Mutating a nanobody against an AlpA family phage regulatory protein

A phenylalanine on a helix near the N terminus was the landmark of this site on the target, an AlpA family phage regulatory protein. Beside it lay a loop that mixed aliphatic and acidic side chains.

Target sequence: MTNEDVFRTRYVTAGEVQKRVRVSRAAISNAVKLGKFPKPLDLDEVISIWNREDVEQAIRDWAKAVETRRK

Starting nanobody: QVQLQESGGGLVAAGGSLRLSCAASGNTSGIFLMGWYRQAPGKERELVASILFEEYTGYADSVKGRFTISRDNAKNTVYLAMASLKPEDTAVYYCAATALDPGGGRIRGGAKPDYWGQGTQVTVSS

The predicted pose of the binder on its target:
Amino acid sequence: MTNEDVFRTRYVTAGEVQKRVRVSRAAISNAVKLGKFPKPLDLDEVISIWNREDVEQAIRDWAKAVETRRK
Amino acid sequence: QVQLQESGGGLVAAGGSLRLSCAASGNTSGIFLMGWYRQAPGKERELVASILFEEYTGYADSVKGRFTISRDNAKNTVYLAMASLKPEDTAVYYCAATALDPGGGRIRGGAKPDYWGQGTQVTVSS
Repeated sequence: MTNEDVFRTRYVTAGEVQKRVRVSRAAISNAVKLGKFPKPLDLDEVISIWNREDVEQAIRDWAKAVETRRK
Repeated sequence: QVQLQESGGGLVAAGGSLRLSCAASGNTSGIFLMGWYRQAPGKERELVASILFEEYTGYADSVKGRFTISRDNAKNTVYLAMASLKPEDTAVYYCAATALDPGGGRIRGGAKPDYWGQGTQVTVSS
């Protein structure tokens, strides 16, 4: 496996969250600020990631909630 | 063990464009995060843009919509396309790189770059 393949197995980017939950990046930032979504690891001032094991359920729950409200 | 070499700086009129390149050489196998920083006269060095591998990008608010970072992993080269340049963008631009621990272990946040280039001057005239 490449270093990138290992990364994709273990970590989640904000881009993955946006795609799976179907919310804006601003909504993710707000949810983190309000304590409604797990705090990320900040790699630097502009890129944040999460450990997959720490965020996977939160993504699934939020995606379900968003899908329900779309109707 | 990693050398970073910037190129593409120069003098450009306001509203103009430049493209910076940074080639990484040496033992580059562990590099996962690359970025561009800049330092204007009398200011501290600030992060402008970062790229994680080839696709996951982030930008400082001051450059969003005008600057684009991209990376060619096959060449271990990162680019900064700068458009709609303003005099405020005048600075020395530095390429930086961060390496993973061996074996792709747990990433700890807040790590400072492991490697820095020598910088390339960008001057935007009024």

All structures and binding outcomes here were computed, and none was measured. Residues are numbered sequentially along each chain, without an antibody scheme.

At the start, the nanobody's CDR2 and CDR3 met at that phenylalanine, target Phe7, while its CDR2 and framework lay against the loop around target Asp44. Each mutant was compared with the parent sequence, meaning the best design up to that point.

1. Y56D/I107V changed CDR2 Tyr56, which rested on target Thr13, and CDR3 Ile107, which contacted target Phe7, Tyr11 and Ile49. The predicted verdict was a gain, and this became the parent sequence. Asp56 hydrogen-bonded to the target backbone at Ala14 and Gly15 and formed a salt bridge with Arg25. Val107 traded target Ile49 for Leu43, keeping a backbone hydrogen bond to Tyr11. A carboxylate plausibly suited the start of that target helix, though neither mutation was tested alone.

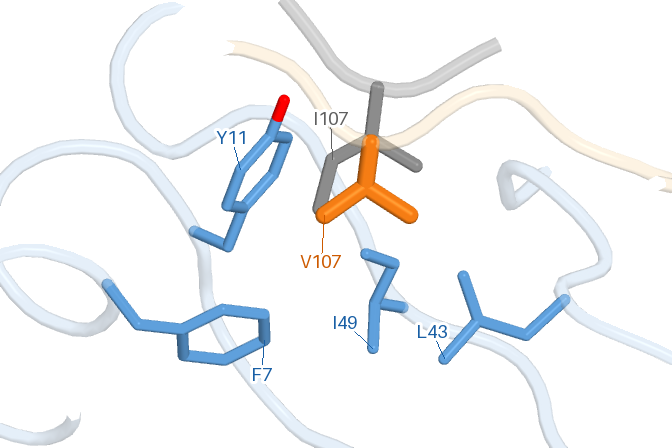
I107V beside target Phe7, Tyr11, Leu43 and Ile49, with the old side chain gray, the new one orange and the target blue. Each close-up shows one of several predicted models, with close polar atoms joined by dashes; only those that persist from model to model count as bonds in the text.

2. D56Q/G58S replaced that aspartate along with CDR2 Gly58, which grazed target Val46 and Ile47. Modelled binding moved sharply downward. Both new side chains settled against target Ile47, and the bonds to Ala14, Gly15 and Arg25 disappeared. Losing the carboxylate probably hurt, but Ser58 may have contributed.

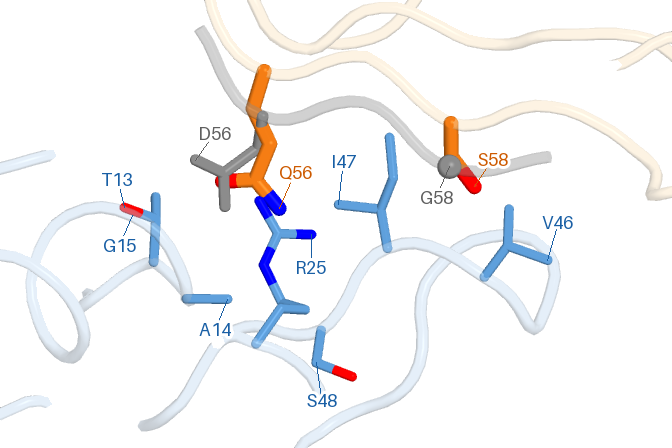
D56Q/G58S with target Ala14, Gly15, Arg25, Val46 and Ile47.

3. D56L changed only the aspartate facing target Ala14, Gly15 and Arg25. The complex showed impaired binding in the prediction. Leu56 lay against target Thr13, as tyrosine had. Leucine can neither accept hydrogen bonds through its side chain nor pair with arginine, which suggested that polar contacts were what counted here.

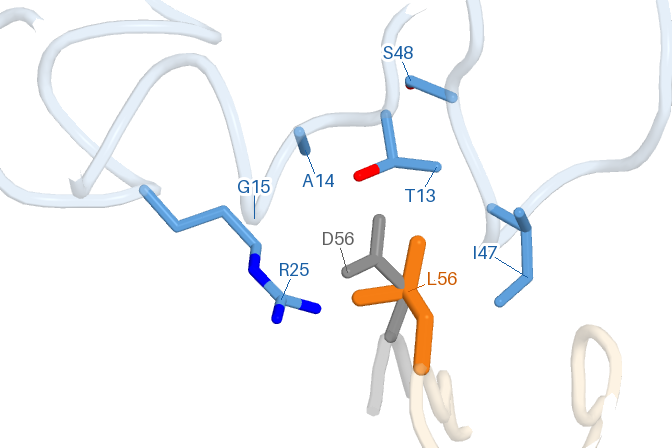
D56L with target Thr13, Ala14, Gly15 and Arg25.

4. L52V/G110S shortened CDR2 Leu52, which touched target Phe7, Thr13, Leu43 and Ile47, and replaced CDR3 Gly110, at the fringe near target Asp42. The computed call was flat, so the parent sequence stayed. Val52 retained target Phe7 and Ile47, and Ser110 remained peripheral. A smaller hydrophobe seemed adequate, although new polar contacts elsewhere may have compensated.

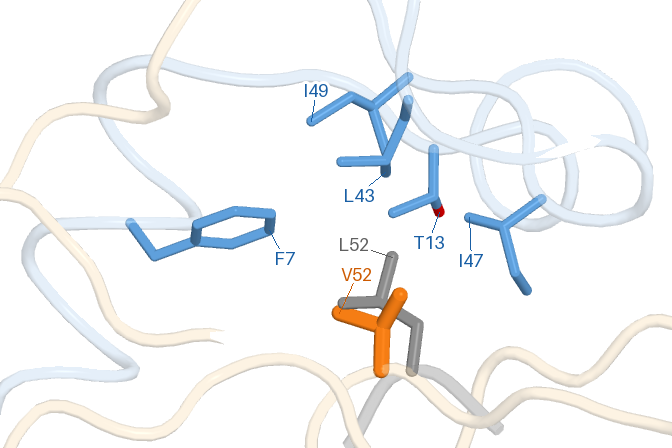
L52V with target Phe7, Thr13, Leu43 and Ile47.

5. G104R put a long, charged side chain on a CDR3 glycine that only brushed target Val6. The predicted verdict was neutral, and the mutation was not kept. Arg104 bonded to target Arg10 through the backbone, so its side chain apparently added little.

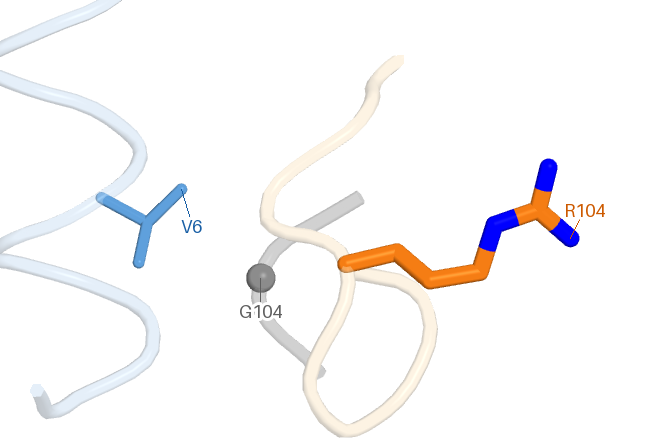
G104R near target Val6.

6. S50I replaced CDR2 Ser50, which hydrogen-bonded to target Asp44 and sat against Ile47. In the model, binding fell steeply. Ile50 contacted target Val46 and Ile47 but could not make the hydrogen bond, and binder Phe32, Leu33 and Leu47 each lost a contact. Although binder Tyr37 now reached target Asp44, the extra bulk probably unseated the loop.

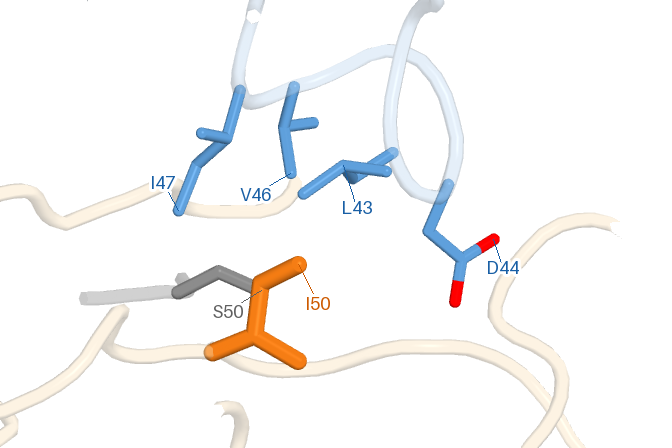
S50I with target Leu43, Asp44, Val46 and Ile47.

7. E55G/D101L removed CDR2 Glu55, salt-bridged to target Arg8 and Lys19, and replaced CDR3 Asp101, which had no stable partner. Predicted binding was impaired. Neither new residue made a lasting contact, and binder Leu52 and Val107 lost some hydrophobic packing. The missing salt bridges or a more flexible CDR2 could explain this, but Leu101 could not be excluded.

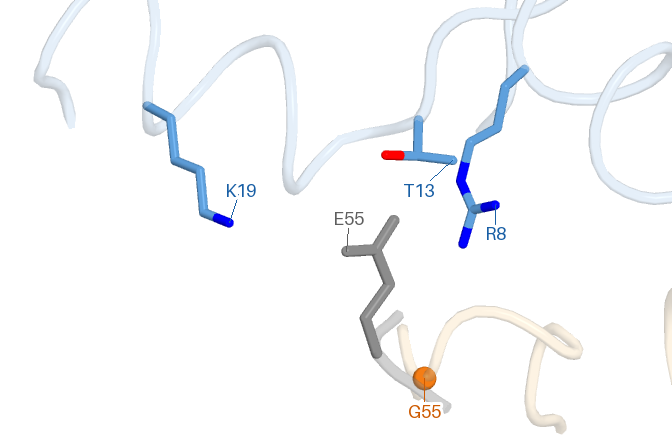
E55G with target Arg8, Thr13 and Lys19.

8. G30L changed a CDR1 glycine that scarcely reached target Asn3. Computed binding was up, and this mutant became the parent sequence. Leu30 hardly touched the target either. Meanwhile binder Glu55 lost target Lys19, and binder Glu54 came close to the like-charged target Glu4. The contacts did not explain the gain, though leucine may have restrained CDR1.

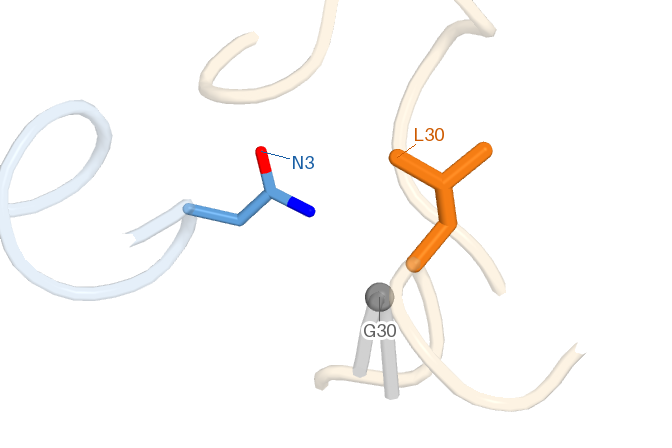
G30L near target Asn3.

9. S50Q/Y59F altered the serine bonded to target Asp44 and CDR2 Tyr59, in marginal contact with target Val46. The predicted verdict was a large loss. Gln50 hydrogen-bonded to the target backbone at Asp44 and Val46, while Phe59 stayed marginal. Binder Phe32 and Leu52 both lost target Leu43. Glutamine was probably too long despite being polar, though its effect was not isolated.

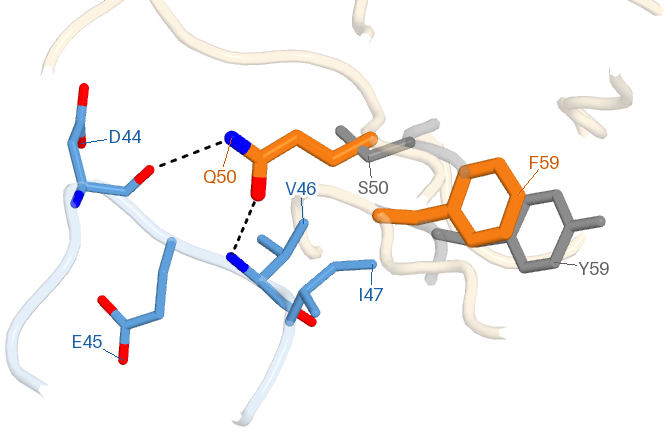
S50Q/Y59F with target Asp44, Glu45, Val46 and Ile47.

10. G104T replaced a glycine whose backbone, in the current parent sequence, bonded to target Arg10. Modelled binding moved neither up nor down, and glycine stayed. Thr104 made the same bond, as arginine had, consistent with a contact largely indifferent to the side chain.

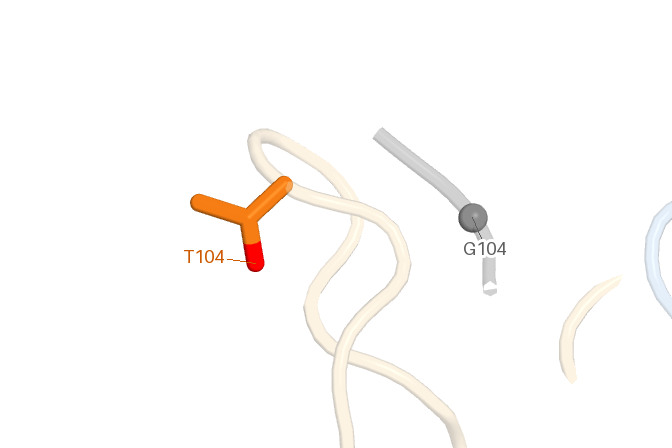
G104T, with the old binder laid onto the new pose and no target residue close enough to draw.

11. S50T/D56G changed the serine at target Asp44 and the aspartate that now hydrogen-bonded to target Thr13 and the Gly15 backbone. The complex showed severely impaired binding in the model. Thr50 contacted target Leu43 and Ile47 but missed Asp44 despite its hydroxyl, and Gly56 merely grazed Ile47. Both polar anchors were gone, so either mutation could have been responsible.

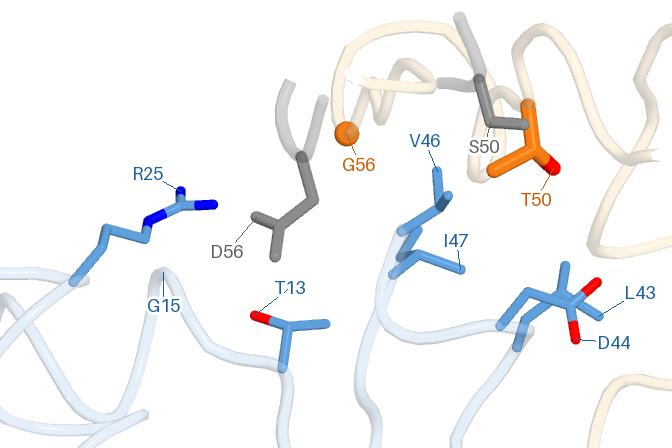
S50T/D56G with target Thr13, Gly15, Asp44 and Ile47.

12. L52Q put an amide in place of the leucine nestled among target Phe7, Thr13, Leu43 and Ile47. Predicted binding was far down, and no reliable bound arrangement emerged. Given that valine had been tolerated, the likely problem was burying a polar group in a mostly hydrophobic patch.

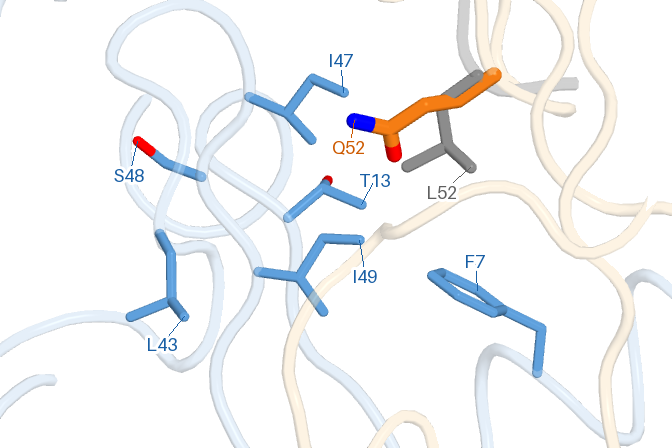
L52Q with target Phe7, Thr13, Leu43 and Ile47.

13. L33R replaced CDR1 Leu33, which leaned on target Ile47. The computed verdict was a loss. Arg33 formed a salt bridge with target Asp44 and touched Leu43, but binder Leu52 came away from target Phe7, Thr13 and Leu43. The new ion pair apparently did not repay the disturbed packing.

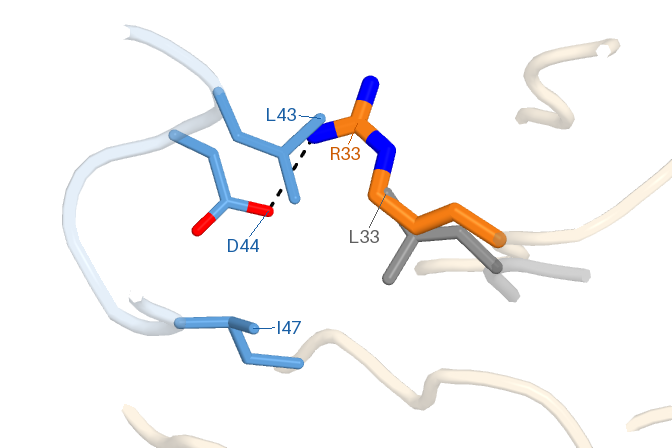
L33R with target Leu43, Asp44 and Ile47.

14. L30S/L33R combined that arginine with a serine in place of Leu30, on the edge near target Asn3. In the model, binding dropped a long way. Arg33 again paired with target Asp44, and binder Leu52 again lost Phe7 and Thr13. The deeper fall than with L33R alone suggested that Leu30 mattered indirectly, since Ser30 was just as peripheral.

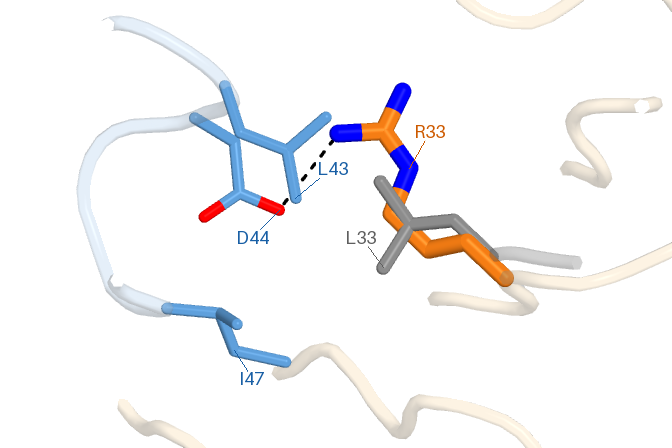
L33R in the double mutant, with target Leu43, Asp44 and Ile47.

15. V107T swapped a methyl for a hydroxyl on the valine contacting target Phe7, Tyr11 and Leu43. Predicted binding was greatly impaired. Thr107 kept only its packing against target Tyr11, without the backbone hydrogen bond, and binder Leu52 lost target Phe7. Because threonine and valine are nearly the same shape, polarity was the probable cause.

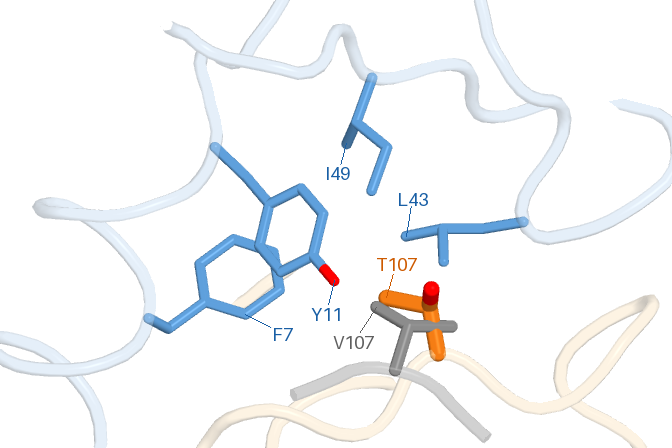
V107T with target Phe7, Tyr11, Leu43 and Ile49.

16. F32L/A111P changed CDR1 Phe32, which lay against target Phe7 and Leu43, and CDR3 Ala111, which skimmed Leu43. The computed call was down. Leu32 kept both partners and Pro111 stayed at the margin, so the contacts offered no clear reason. Either the smaller surface of leucine or the rigidity of proline might have been the cost.

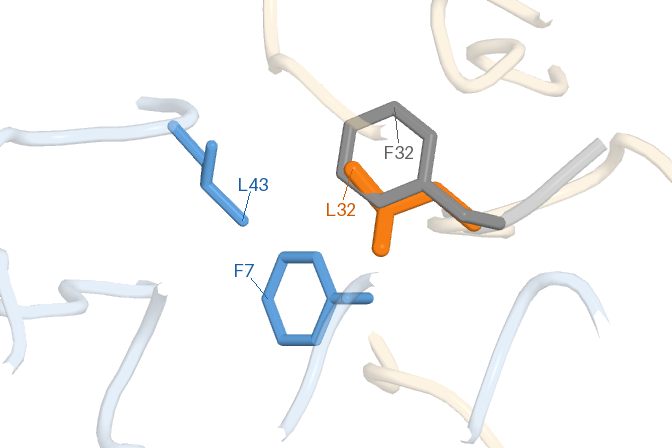
F32L with target Phe7 and Leu43.

17. F53W/G105F enlarged CDR2 Phe53, on target Glu4 and Phe7, and CDR3 Gly105, loosely beside the first target helix. The predicted verdict was neutral, and neither was kept. Trp53 additionally reached target Asn3, while Phe105 lay on Asn3 and Val6. This edge seemed to have room for large rings without rewarding them.

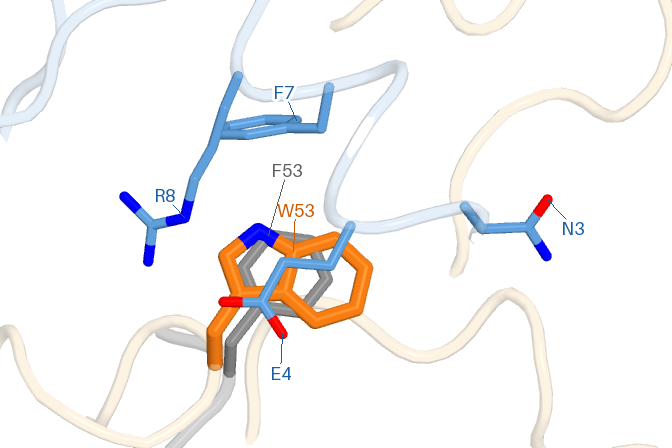
F53W with target Asn3, Glu4, Phe7 and Arg8.

18. R106D reversed the charge of CDR3 Arg106, which lay against the like-charged target Arg10. Modelled binding held roughly level, and arginine stayed. Asp106 did form a salt bridge with target Arg10. Perhaps the pair was too exposed to water for either repulsion or attraction to count for much.

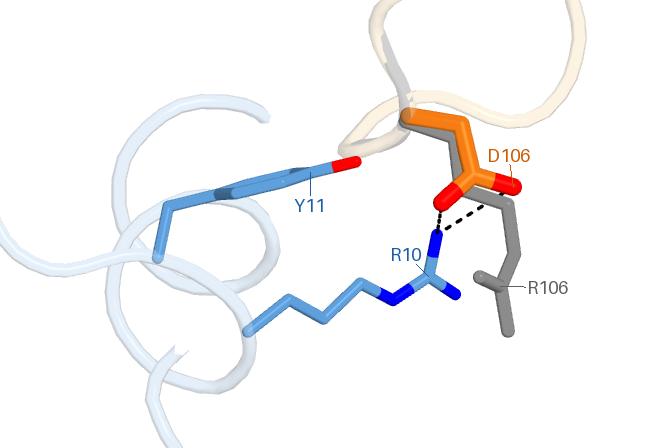
R106D with target Arg10 and Tyr11.

19. G105L changed the glycine lightly touching target Asn3, Val6, Phe7, Arg10 and Tyr11. Predicted binding was essentially unchanged, and the mutation was not adopted. Leu105 rested on target Asn3 and Val6 and made a backbone hydrogen bond to Arg10. As with phenylalanine, covering this rim seemed to earn little.

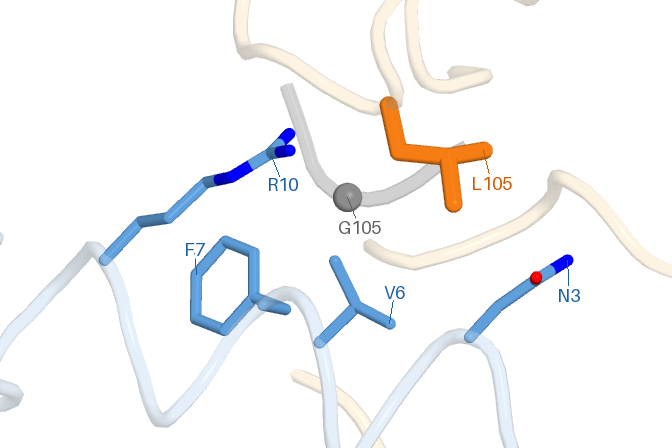
G105L with target Asn3, Val6, Phe7 and Arg10.

The best design was mutant 8, carrying G30L/Y56D/I107V. It was predicted to bind far better than the starting nanobody, with a confidently modelled interface.

Final sequence: QVQLQESGGGLVAAGGSLRLSCAASGNTSLIFLMGWYRQAPGKERELVASILFEEDTGYADSVKGRFTISRDNAKNTVYLAMASLKPEDTAVYYCAATALDPGGGRVRGGAKPDYWGQGTQVTVSS

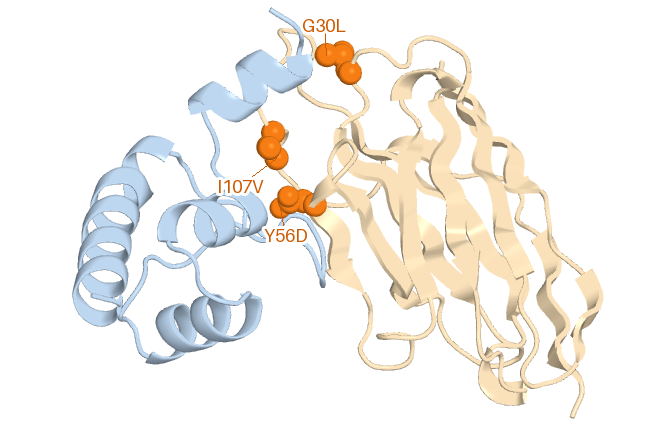
The final complex, with the target pale blue, the binder pale orange and the side chains that differ from the start as orange spheres.

Overall, the predictions favored a hydrophobic cover for target Phe7, Tyr11, Leu43 and Ile47, supplied by binder Phe32, Leu33, Leu52 and Val107. Two short polar side chains flanked it: binder Ser50 for target Asp44, and binder Asp56 for target Thr13 and the backbone at the start of the adjoining helix. They also favored leucine at binder position 30, for reasons the contacts left open, and more tentatively Glu55 facing the target's basic residues.

The changes to avoid, on these predictions, were polar groups at binder positions 52 and 107, anything larger than serine at 50, loss of the carboxylate at 56, and arginine at 33, whose salt bridge came with poorer packing. Added bulk or a complementary charge at binder positions 104 to 106, along the rim by target Val6 and Arg10, brought no expected advantage.